The binder, an antibody Fv, covers a mostly nonpolar strand and turn and a neighbouring loop rich in polar and basic side chains on putative replication factor A protein 3 from Hamiltosporidium magnivora. All structures and outcomes here are computed, and none has been checked by experiment.

Target: MFINKDSLKNHINETVQIIGKVSRIEPPLIFLNTPEGDIKVTFVNLHKYTKSYICVTGKVQQDLTIQEIHVDHMGDNFDVEVYERIDK

Starting Fv: VH: EVQLVESGGGLVKPGGSLRLSCAASGFTFTKAFMNWVRQAPGKGLEWVGRISILPGSNPTDYAAPVKGRFTISRDDSKNTLYLQMNSLKSEDTAVYYCTTSYVTADDFEIRSYWGQGTLVTVSS VL: QSVLTQPPSVSGAPGQRVTISCTGSSSNIGGGEEVYWYQQLPGTAPKLIIYGNDDRASGVPDRFSASKSGPSASLAITGLQAEDEADYYCQSYDGYSKYYSVFGTGTKVTVL

The predicted pose of the binder on its target:
């Protein structure tokens, strides 16, 4: 289920999907930039991270960080404007 | 510049114990995943376990053959990784490598470095 | 404990291309886990050469390349040179026990 930052509090202990750009890495955290602000993602394994859009699948924690389960790279042709309209 | 130096290997009888150390330098130890990997003589690489970098706790994970017998710990003030090996068996005979993995902040590159290894021989 | 399957050996003449396969399952590579490749020269520790399926580590020549498709990965060495004679290992993660590393069985590359 794709969600945005403002909805995280409604999905604690649930597995969600969020698309954003990696803005900063401070191990064990990734900062995932979204229109509503950065979301902190705790990574469990090292991944190849790009400066383009990624989709993080992960479990929402009590402190509203996401514990990573899976990362998909959206590629250079990802249309973020279409995606943001769907999330309205 | 990055160095990992293992020590503490040697000959031990079955049922015995050894503690391996890995002195690290040239990178930010607290931001690096640390692993132990072993290689039996003439054989391939086998993952032994890892220690996480989560603040306040450092969760550990182990391969099935060593779970309950081996314990990984780290001392961030000394930049040192440890492997406590108990109830050793002949199948634990191997060169034990300390290895680090981390991601760079600027380019998001993955770096990985390995020590020279230390030999553990478990034999009567 | 899972293992990734590699051929025991491959060989080629200088200047030729060799490839090394690495076959996993849906619980690792086939489940989307990334693939790493290591080179182990005789008598030395392994060295990372490929990360993230297809990115070369710093200082690795561009005659090394890799790819992943489904449950399988492949390392290619073009322009084979004598110094490429080594053991090569793939590595990934277990998709169920996310913290567990899985190594390949290893492949000896011989330069004829």
């Amino acid at each position: 289920m794709f969600i945005n930052k403002d909805s995280l509090k409604n999905h604690i202990n649930e597995t969600v999907q969020i698309i954003g750009k990696v803005s900063r890495i401070e191990p064990p955290l990734i900062f995932l930039n979204t229109p509503e602000g950065d979301i902190k993602v705790t990574f469990v394994n090292l991944h190849k991270y790009t400066k383009s859009y990624i989709c993080v699948t992960g479990k929402v924690q009590q402190d509203l960080t996401i514990q990573e389960i899976h990362v998909d790279h959206m590629g250079d042709n990802f249309d973020v404007e279409v995606y943001e309209r769907i999330d309205k | 510049e990055v160095q990992l130096v293992e020590s503490g290997g040697g000959l031990v009888k079955p049922g015995g114990s050894l503690r391996l150390s890995c002195a690290a330098s040239g990178f930010t130890f607290t931001k690096a995943f640390m692993n132990w990997v072993r290689q039996a003589p003439g054989k391939g690489l086998e993952w032994v376990g890892r220690i996480s970098i989560l603040p306040g706790s450092n969760p550990t994970d182990y391969a099935a053959p060593v779970k309950g017998r081996f314990t990984i710990s780290r001392d961030d003030s000394k930049n040192t990784l440890y492997l406590q090996m108990n109830s050793l068996k002949s199948e634990d005979t191997a060169v034990y490598y300390c290895t680090t993995s981390y991601v760079t902040a600027d380019d998001f590159e993955i770096r990985s470095y390995w020590g020279q290894g230390t030999l553990v021989t478990v034999s009567s | 404990q899972s293992v990734l399957t590699q051929p025991p050996s491959v060989s080629g003449a200088p200047g030729q291309r060799v490839t090394i396969s690495c076959t996993g399952s849906s619980s690792n590579i086939g489940g989307g886990e990334e693939v790493y490749w290591y080179q182990q020269l005789p008598g030395t520790a392994p060295k990372l050469i490929i990360y993230g399926n297809d990115d070369r580590a710093s200082g690795v020549p561009d005659r090394f390349s890799a790819s992943k498709s489904g449950p399988s990965a492949s390392l290619a060495i073009t322009g084979l040179q004598a110094e490429d004679e080594a053991d090569y290992y793939c590595q990934s993660y277990d998709g169920y026990s996310k913290y567990y590393s899985v190594f390949g069985t290893g492949t000896k590359v011989t330069v004829l």

Numbering is sequential along each chain. Binder residues are marked VH or VL, and unmarked residues belong to the target. Each variant is compared with the parent sequence, the best design up to that point.

## Variant 1: VH S101E

VH Ser101, in CDR-H3, rests against Leu46. With glutamate here, the modelled interaction gets stronger, and the change is kept. VH Glu101 only grazes Leu46, while VH Ile53 gains contact with Phe43. The benefit may be indirect, since no new charge pair with the target appears.

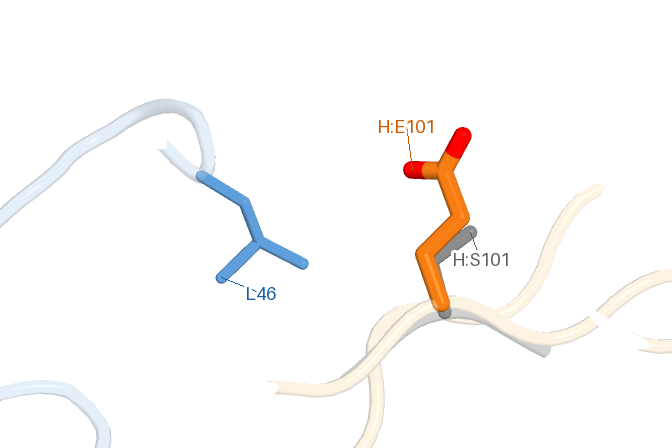
VH S101E beside Leu46, with the old side chain gray, the new one orange and target residues blue. Throughout, dashed lines are the polar contacts of just the one model drawn; a bond that most other predictions lack is treated as absent in the text.

## Variant 2: VH F33M, VL G31N

VH Phe33 lies against Phe43, Val44 and Leu46, and VL Gly31 skims His70. The pair is predicted to be tolerated without gain, so the parent sequence stays. Methionine keeps Phe43 and Leu46, apparently a passable nonpolar substitute. VL Asn31 remains peripheral, and VL Lys98 gains a hydrogen bond to His70.

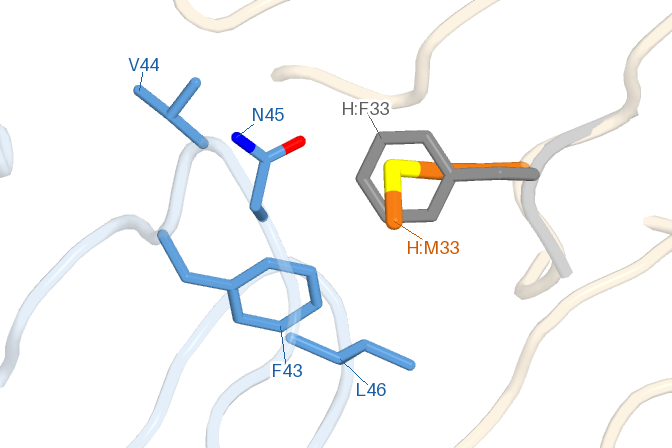
VH F33M with Phe43, Val44, Asn45 and Leu46.

## Variant 3: VL Y93K

VL Tyr93, in CDR-L3, packs against Asn45. Lysine scores above the parent sequence and is carried forward. It holds the same contact, and VH Glu101 now settles against Leu46. A flexible, polar side chain may suit this spot better than a ring.

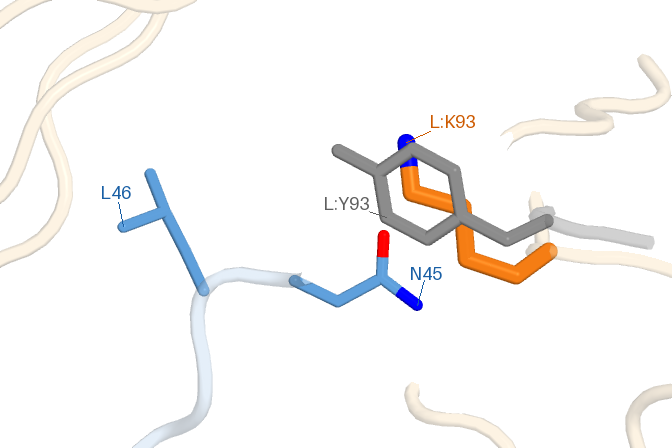
VL Y93K with Asn45 and Leu46.

## Variant 4: VH R50G, VH L54I

VH Arg50 hydrogen-bonds to Asn45 and the Val44 backbone, while VH Leu54 covers Pro28. The modelled interaction weakens. Glycine makes no lasting contact, and isoleucine leaves Pro28 to brush Thr42 and Phe43. Losing arginine's hydrogen bonds is a plausible cost, though neither change is isolated.

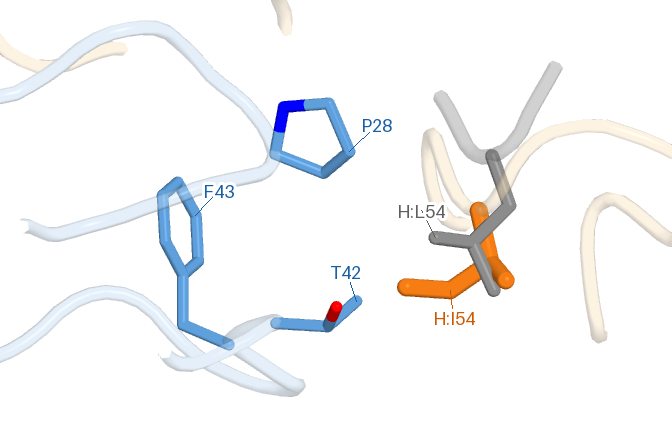
VH L54I with Pro28, Thr42 and Phe43.

## Variant 5: VH E101G, VL E33D

VH Glu101 sits against Leu46, and VL Glu33 is at the fringe of His70. This variant scores below the parent sequence. Glycine hardly reaches Leu46, and the shorter aspartate has no stable target contact. Lost packing or a looser CDR-H3 could be responsible, but the VL change may contribute.

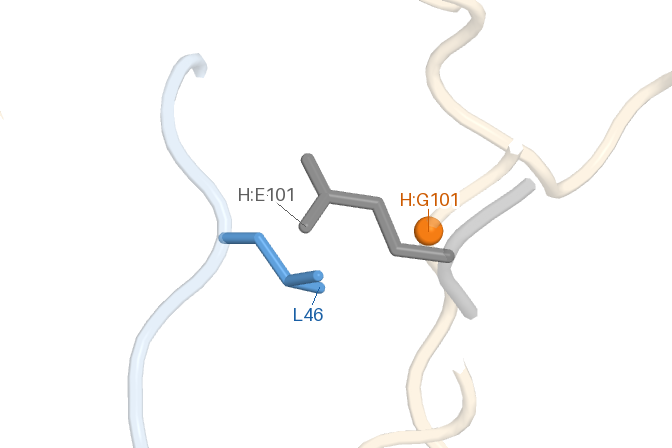
VH E101G beside Leu46.

## Variant 6: VH V103I

VH Val103 contacts the nonpolar pair Ile25 and Leu46. Isoleucine scores about level and is not adopted. It keeps both contacts and reaches Tyr49, suggesting room for an extra carbon but little reward for it.

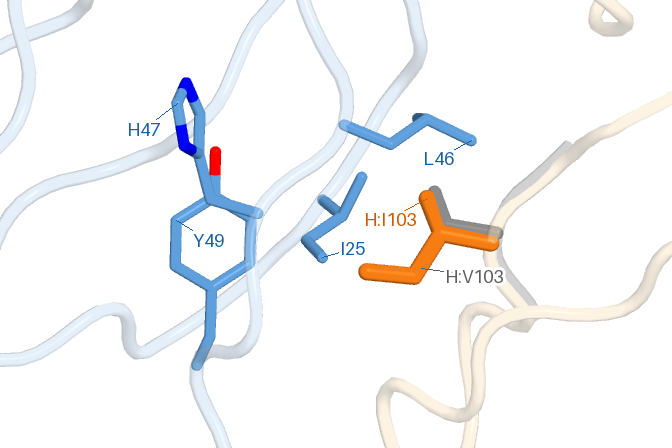
VH V103I among Ile25, Leu46, His47 and Tyr49.

## Variant 7: VL E34L, VL G52Q

VL Glu34 lies against His47 and Lys48 and hydrogen-bonds to His73 and the Lys48 backbone. VL Gly52 just grazes Lys48. Together the changes are predicted to be severely damaging. Leucine retains only His47 packing, and although glutamine hydrogen-bonds to Lys48 and the His47 backbone, contacts elsewhere with Asn45, His47 and Lys48 disappear. Lost carboxylate bonds and added bulk are both possible causes.

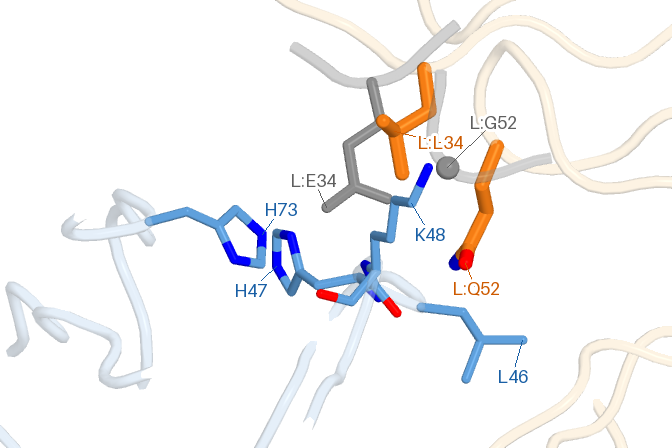
VL E34L and G52Q with Leu46, His47, Lys48 and His73.

## Variant 8: VH I53L

VH Ile53 nestles against Pro27, Pro28 and Phe43. The modelled interaction is essentially unchanged with leucine, and the parent sequence stands. All these contacts persist, so nonpolar bulk seems to matter more than branching.

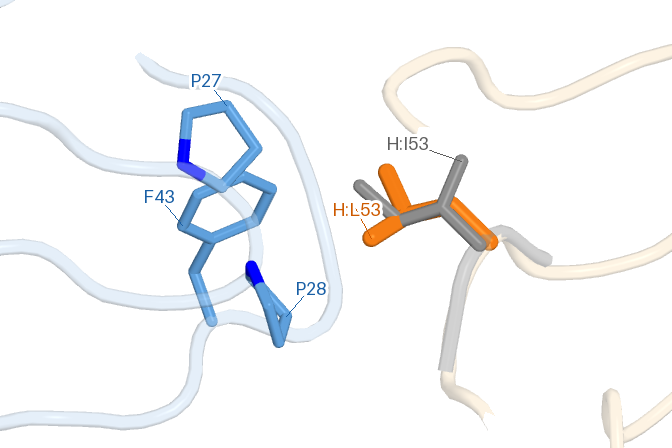
VH I53L with Pro27, Pro28 and Phe43.

## Variant 9: VH A105E, VL D55Q

VH Ala105 scarcely meets Ile25, while VL Asp55 packs and forms a salt bridge with Lys48. The pair is predicted to be advantageous, and both changes join the parent sequence. VH Glu105 lies against Pro27. VL Gln55 gives up the salt bridge but stays against Lys48 and hydrogen-bonds to Lys51. VH Phe108 trades Tyr49 for Ser23 and Thr50, and VH Val103 picks up Tyr49. The longer side chains may broaden the interface, though their shares cannot be separated.

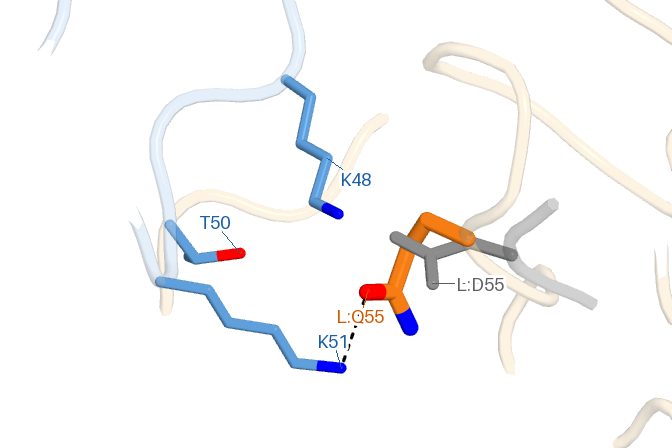
VL D55Q with Lys48, Thr50 and Lys51.

## Variant 10: VH Y102K, VL G52H

VH Tyr102 and VL Gly52 make only glancing contact with Leu46 and Lys48, respectively. The variant scores far below the parent sequence. No reliable bound arrangement emerges, so contacts cannot explain the drop. Either original residue might support its loop's shape.

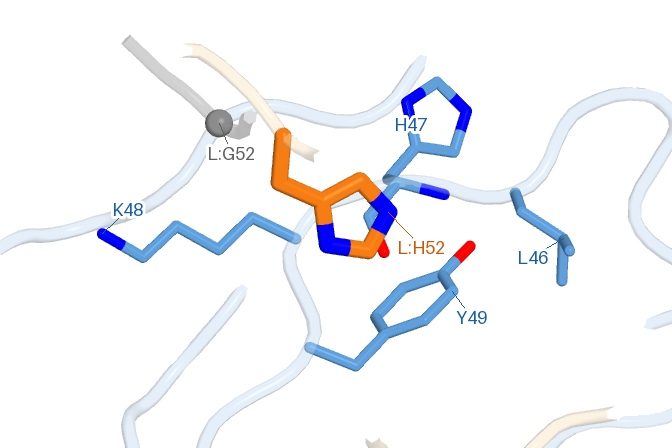
VL G52H with Leu46, His47, Lys48 and Tyr49.

## Variant 11: VL Y51F

VL Tyr51, a framework residue, leans on Lys48. Removing its hydroxyl makes the modelled interaction weaker. Phenylalanine has no persistent target contact, VL Gln55 loses its bond to Lys51, and CDR-H3 packing rearranges. The hydroxyl probably helps seat the ring beside the charged lysine.

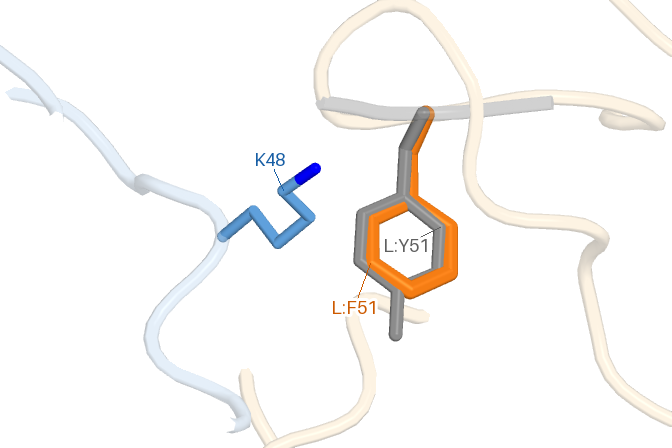
VL Y51F beside Lys48.

## Variant 12: VH Y102R, VH I110P

VH Tyr102 skims Leu46, whereas VH Ile110 packs against Leu46 and His47. The combination is predicted to be highly damaging, and the complex cannot be modelled with confidence. Proline may distort CDR-H3, or a basic residue may fit poorly at VH 102, which would also agree with variant 10.

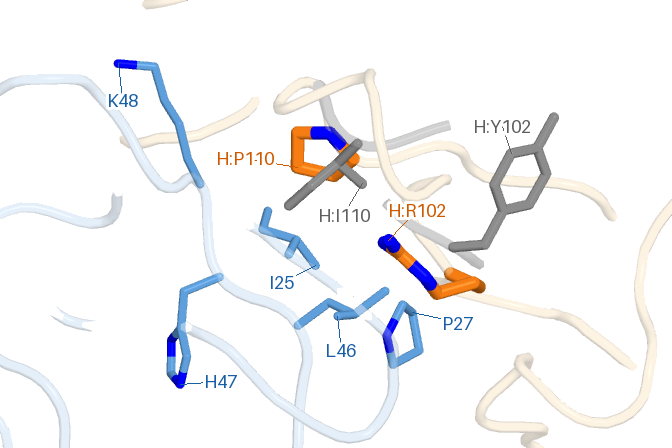
VH I110P and Y102R with Ile25, Pro27, Leu46, His47 and Lys48.

## Variant 13: VH F33Y, VH I110L

VH Phe33 covers Phe43, Val44 and Leu46, and VH Ile110 spans Leu46 and His47. These conservative changes score below the parent sequence. Tyrosine adds a hydrogen bond to the Phe43 backbone but leaves Leu46, and leucine lets go of His47. VH Ile53, Glu101 and Glu105 also lose packing, so the poorer fit may outweigh the added polar contact.

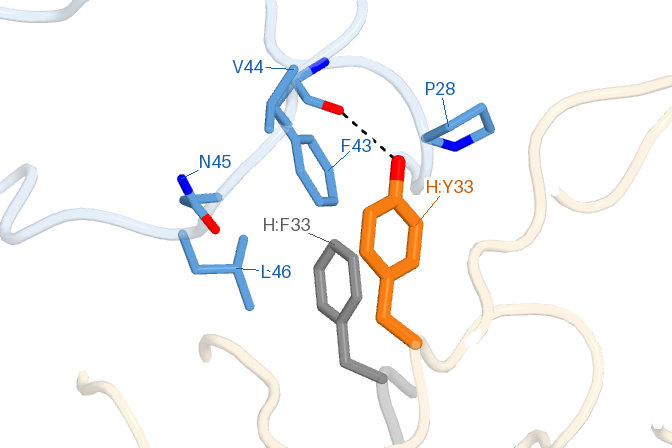
VH F33Y with Pro28, Phe43, Val44, Asn45 and Leu46.

## Variant 14: VH I53P, VL Y51F

VH Ile53 contacts Pro28 and Phe43, and VL Tyr51 rests on Lys48. The modelled interaction gets much weaker. Proline only brushes Pro28, and phenylalanine again disengages. Since VL Y51F alone costs less, proline likely adds harm by reducing nonpolar cover or bending CDR-H2.

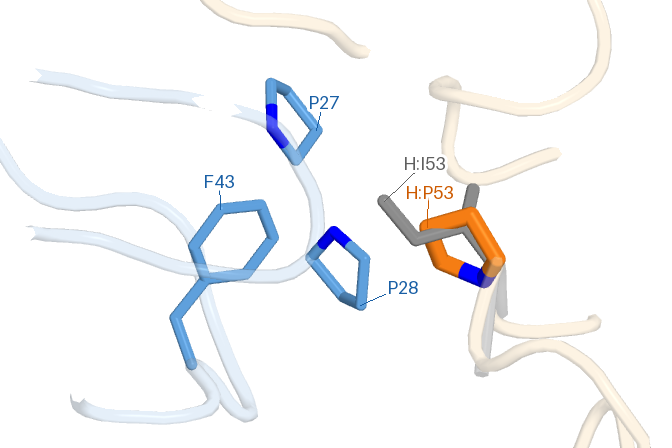
VH I53P with Pro27, Pro28 and Phe43.

## Variant 15: VL G52R, VL Y99D

VL Gly52 lies at the edge of Lys48, and VL Tyr99 covers Val44. This pair scores far below the parent sequence. Arginine hydrogen-bonds to the His47 and Tyr49 backbones and touches Thr50, while aspartate loses Val44. The binder shifts, and VH Arg50 loses its bond to the Val44 backbone. Bulk at VL 52 may displace it, although exchanging a ring for a charge beside valine could also hurt.

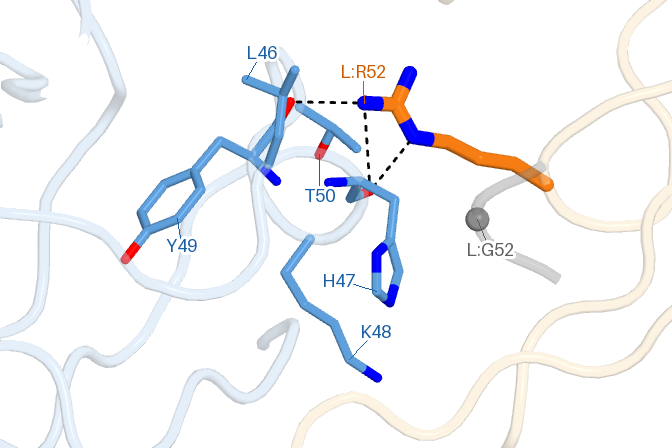
VL G52R with Leu46, His47, Lys48, Tyr49 and Thr50.

## Variant 16: VL E34R

VL Glu34 hydrogen-bonds to His47, His73 and the Lys48 backbone. Reversing its charge is predicted to be very damaging. Arginine merely grazes His47, Val71 and His73, and some CDR-H3 packing is lost. This histidine- and lysine-lined site appears to need a hydrogen-bond acceptor, consistent with variant 7.

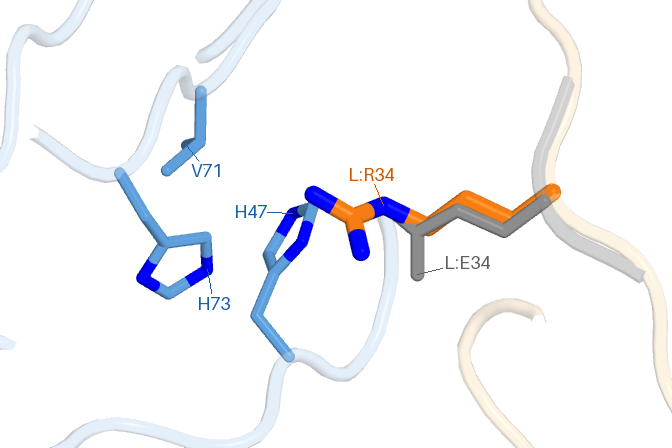
VL E34R with His47, Val71 and His73, the old binder overlaid on the new pose.

## The resulting design

Variant 9 is the best overall, carrying VH S101E and A105E with VL Y93K and D55Q. It scores far above the starting Fv, with a confidently predicted interface.

Final Fv: VH: EVQLVESGGGLVKPGGSLRLSCAASGFTFTKAFMNWVRQAPGKGLEWVGRISILPGSNPTDYAAPVKGRFTISRDDSKNTLYLQMNSLKSEDTAVYYCTTEYVTEDDFEIRSYWGQGTLVTVSS VL: QSVLTQPPSVSGAPGQRVTISCTGSSSNIGGGEEVYWYQQLPGTAPKLIIYGNDQRASGVPDRFSASKSGPSASLAITGLQAEDEADYYCQSKDGYSKYYSVFGTGTKVTVL

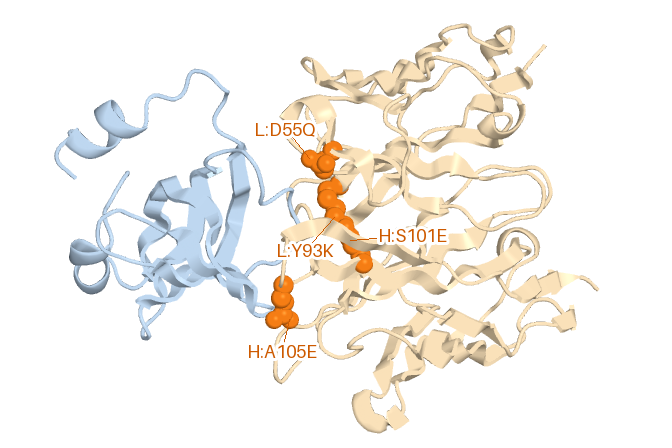
The final complex, with the target pale blue, the binder pale orange and side chains that differ from the start as orange spheres.

## What the predictions favor

Around Ile25, Pro27, Pro28, Phe43, Val44 and Leu46, the predictions favor nonpolar cover: isoleucine or leucine at VH 53, valine or isoleucine at VH 103, and phenylalanine or possibly methionine at VH 33. VH Ile110 and VL Tyr99 complete this cover, and VH Phe108, never varied, lies along Val22 to Ile25.

The polar surface favors matched partners: VH Arg50 and VL Lys93 at Asn45, VL Glu34 at His47 and His73, and VL Tyr51 and Asp54 at Lys48. Glutamate is preferred at VH 101, and VH Glu105 and VL Gln55 are supported as a pair.

The clearest things to avoid are reversing the charge at VL 34, removing the VL Tyr51 hydroxyl and placing proline at VH 53. On evidence from paired changes only, the predictions also disfavor bulk at VL 52, basic residues at VH 102, proline at VH 110 and loss of VH Arg50.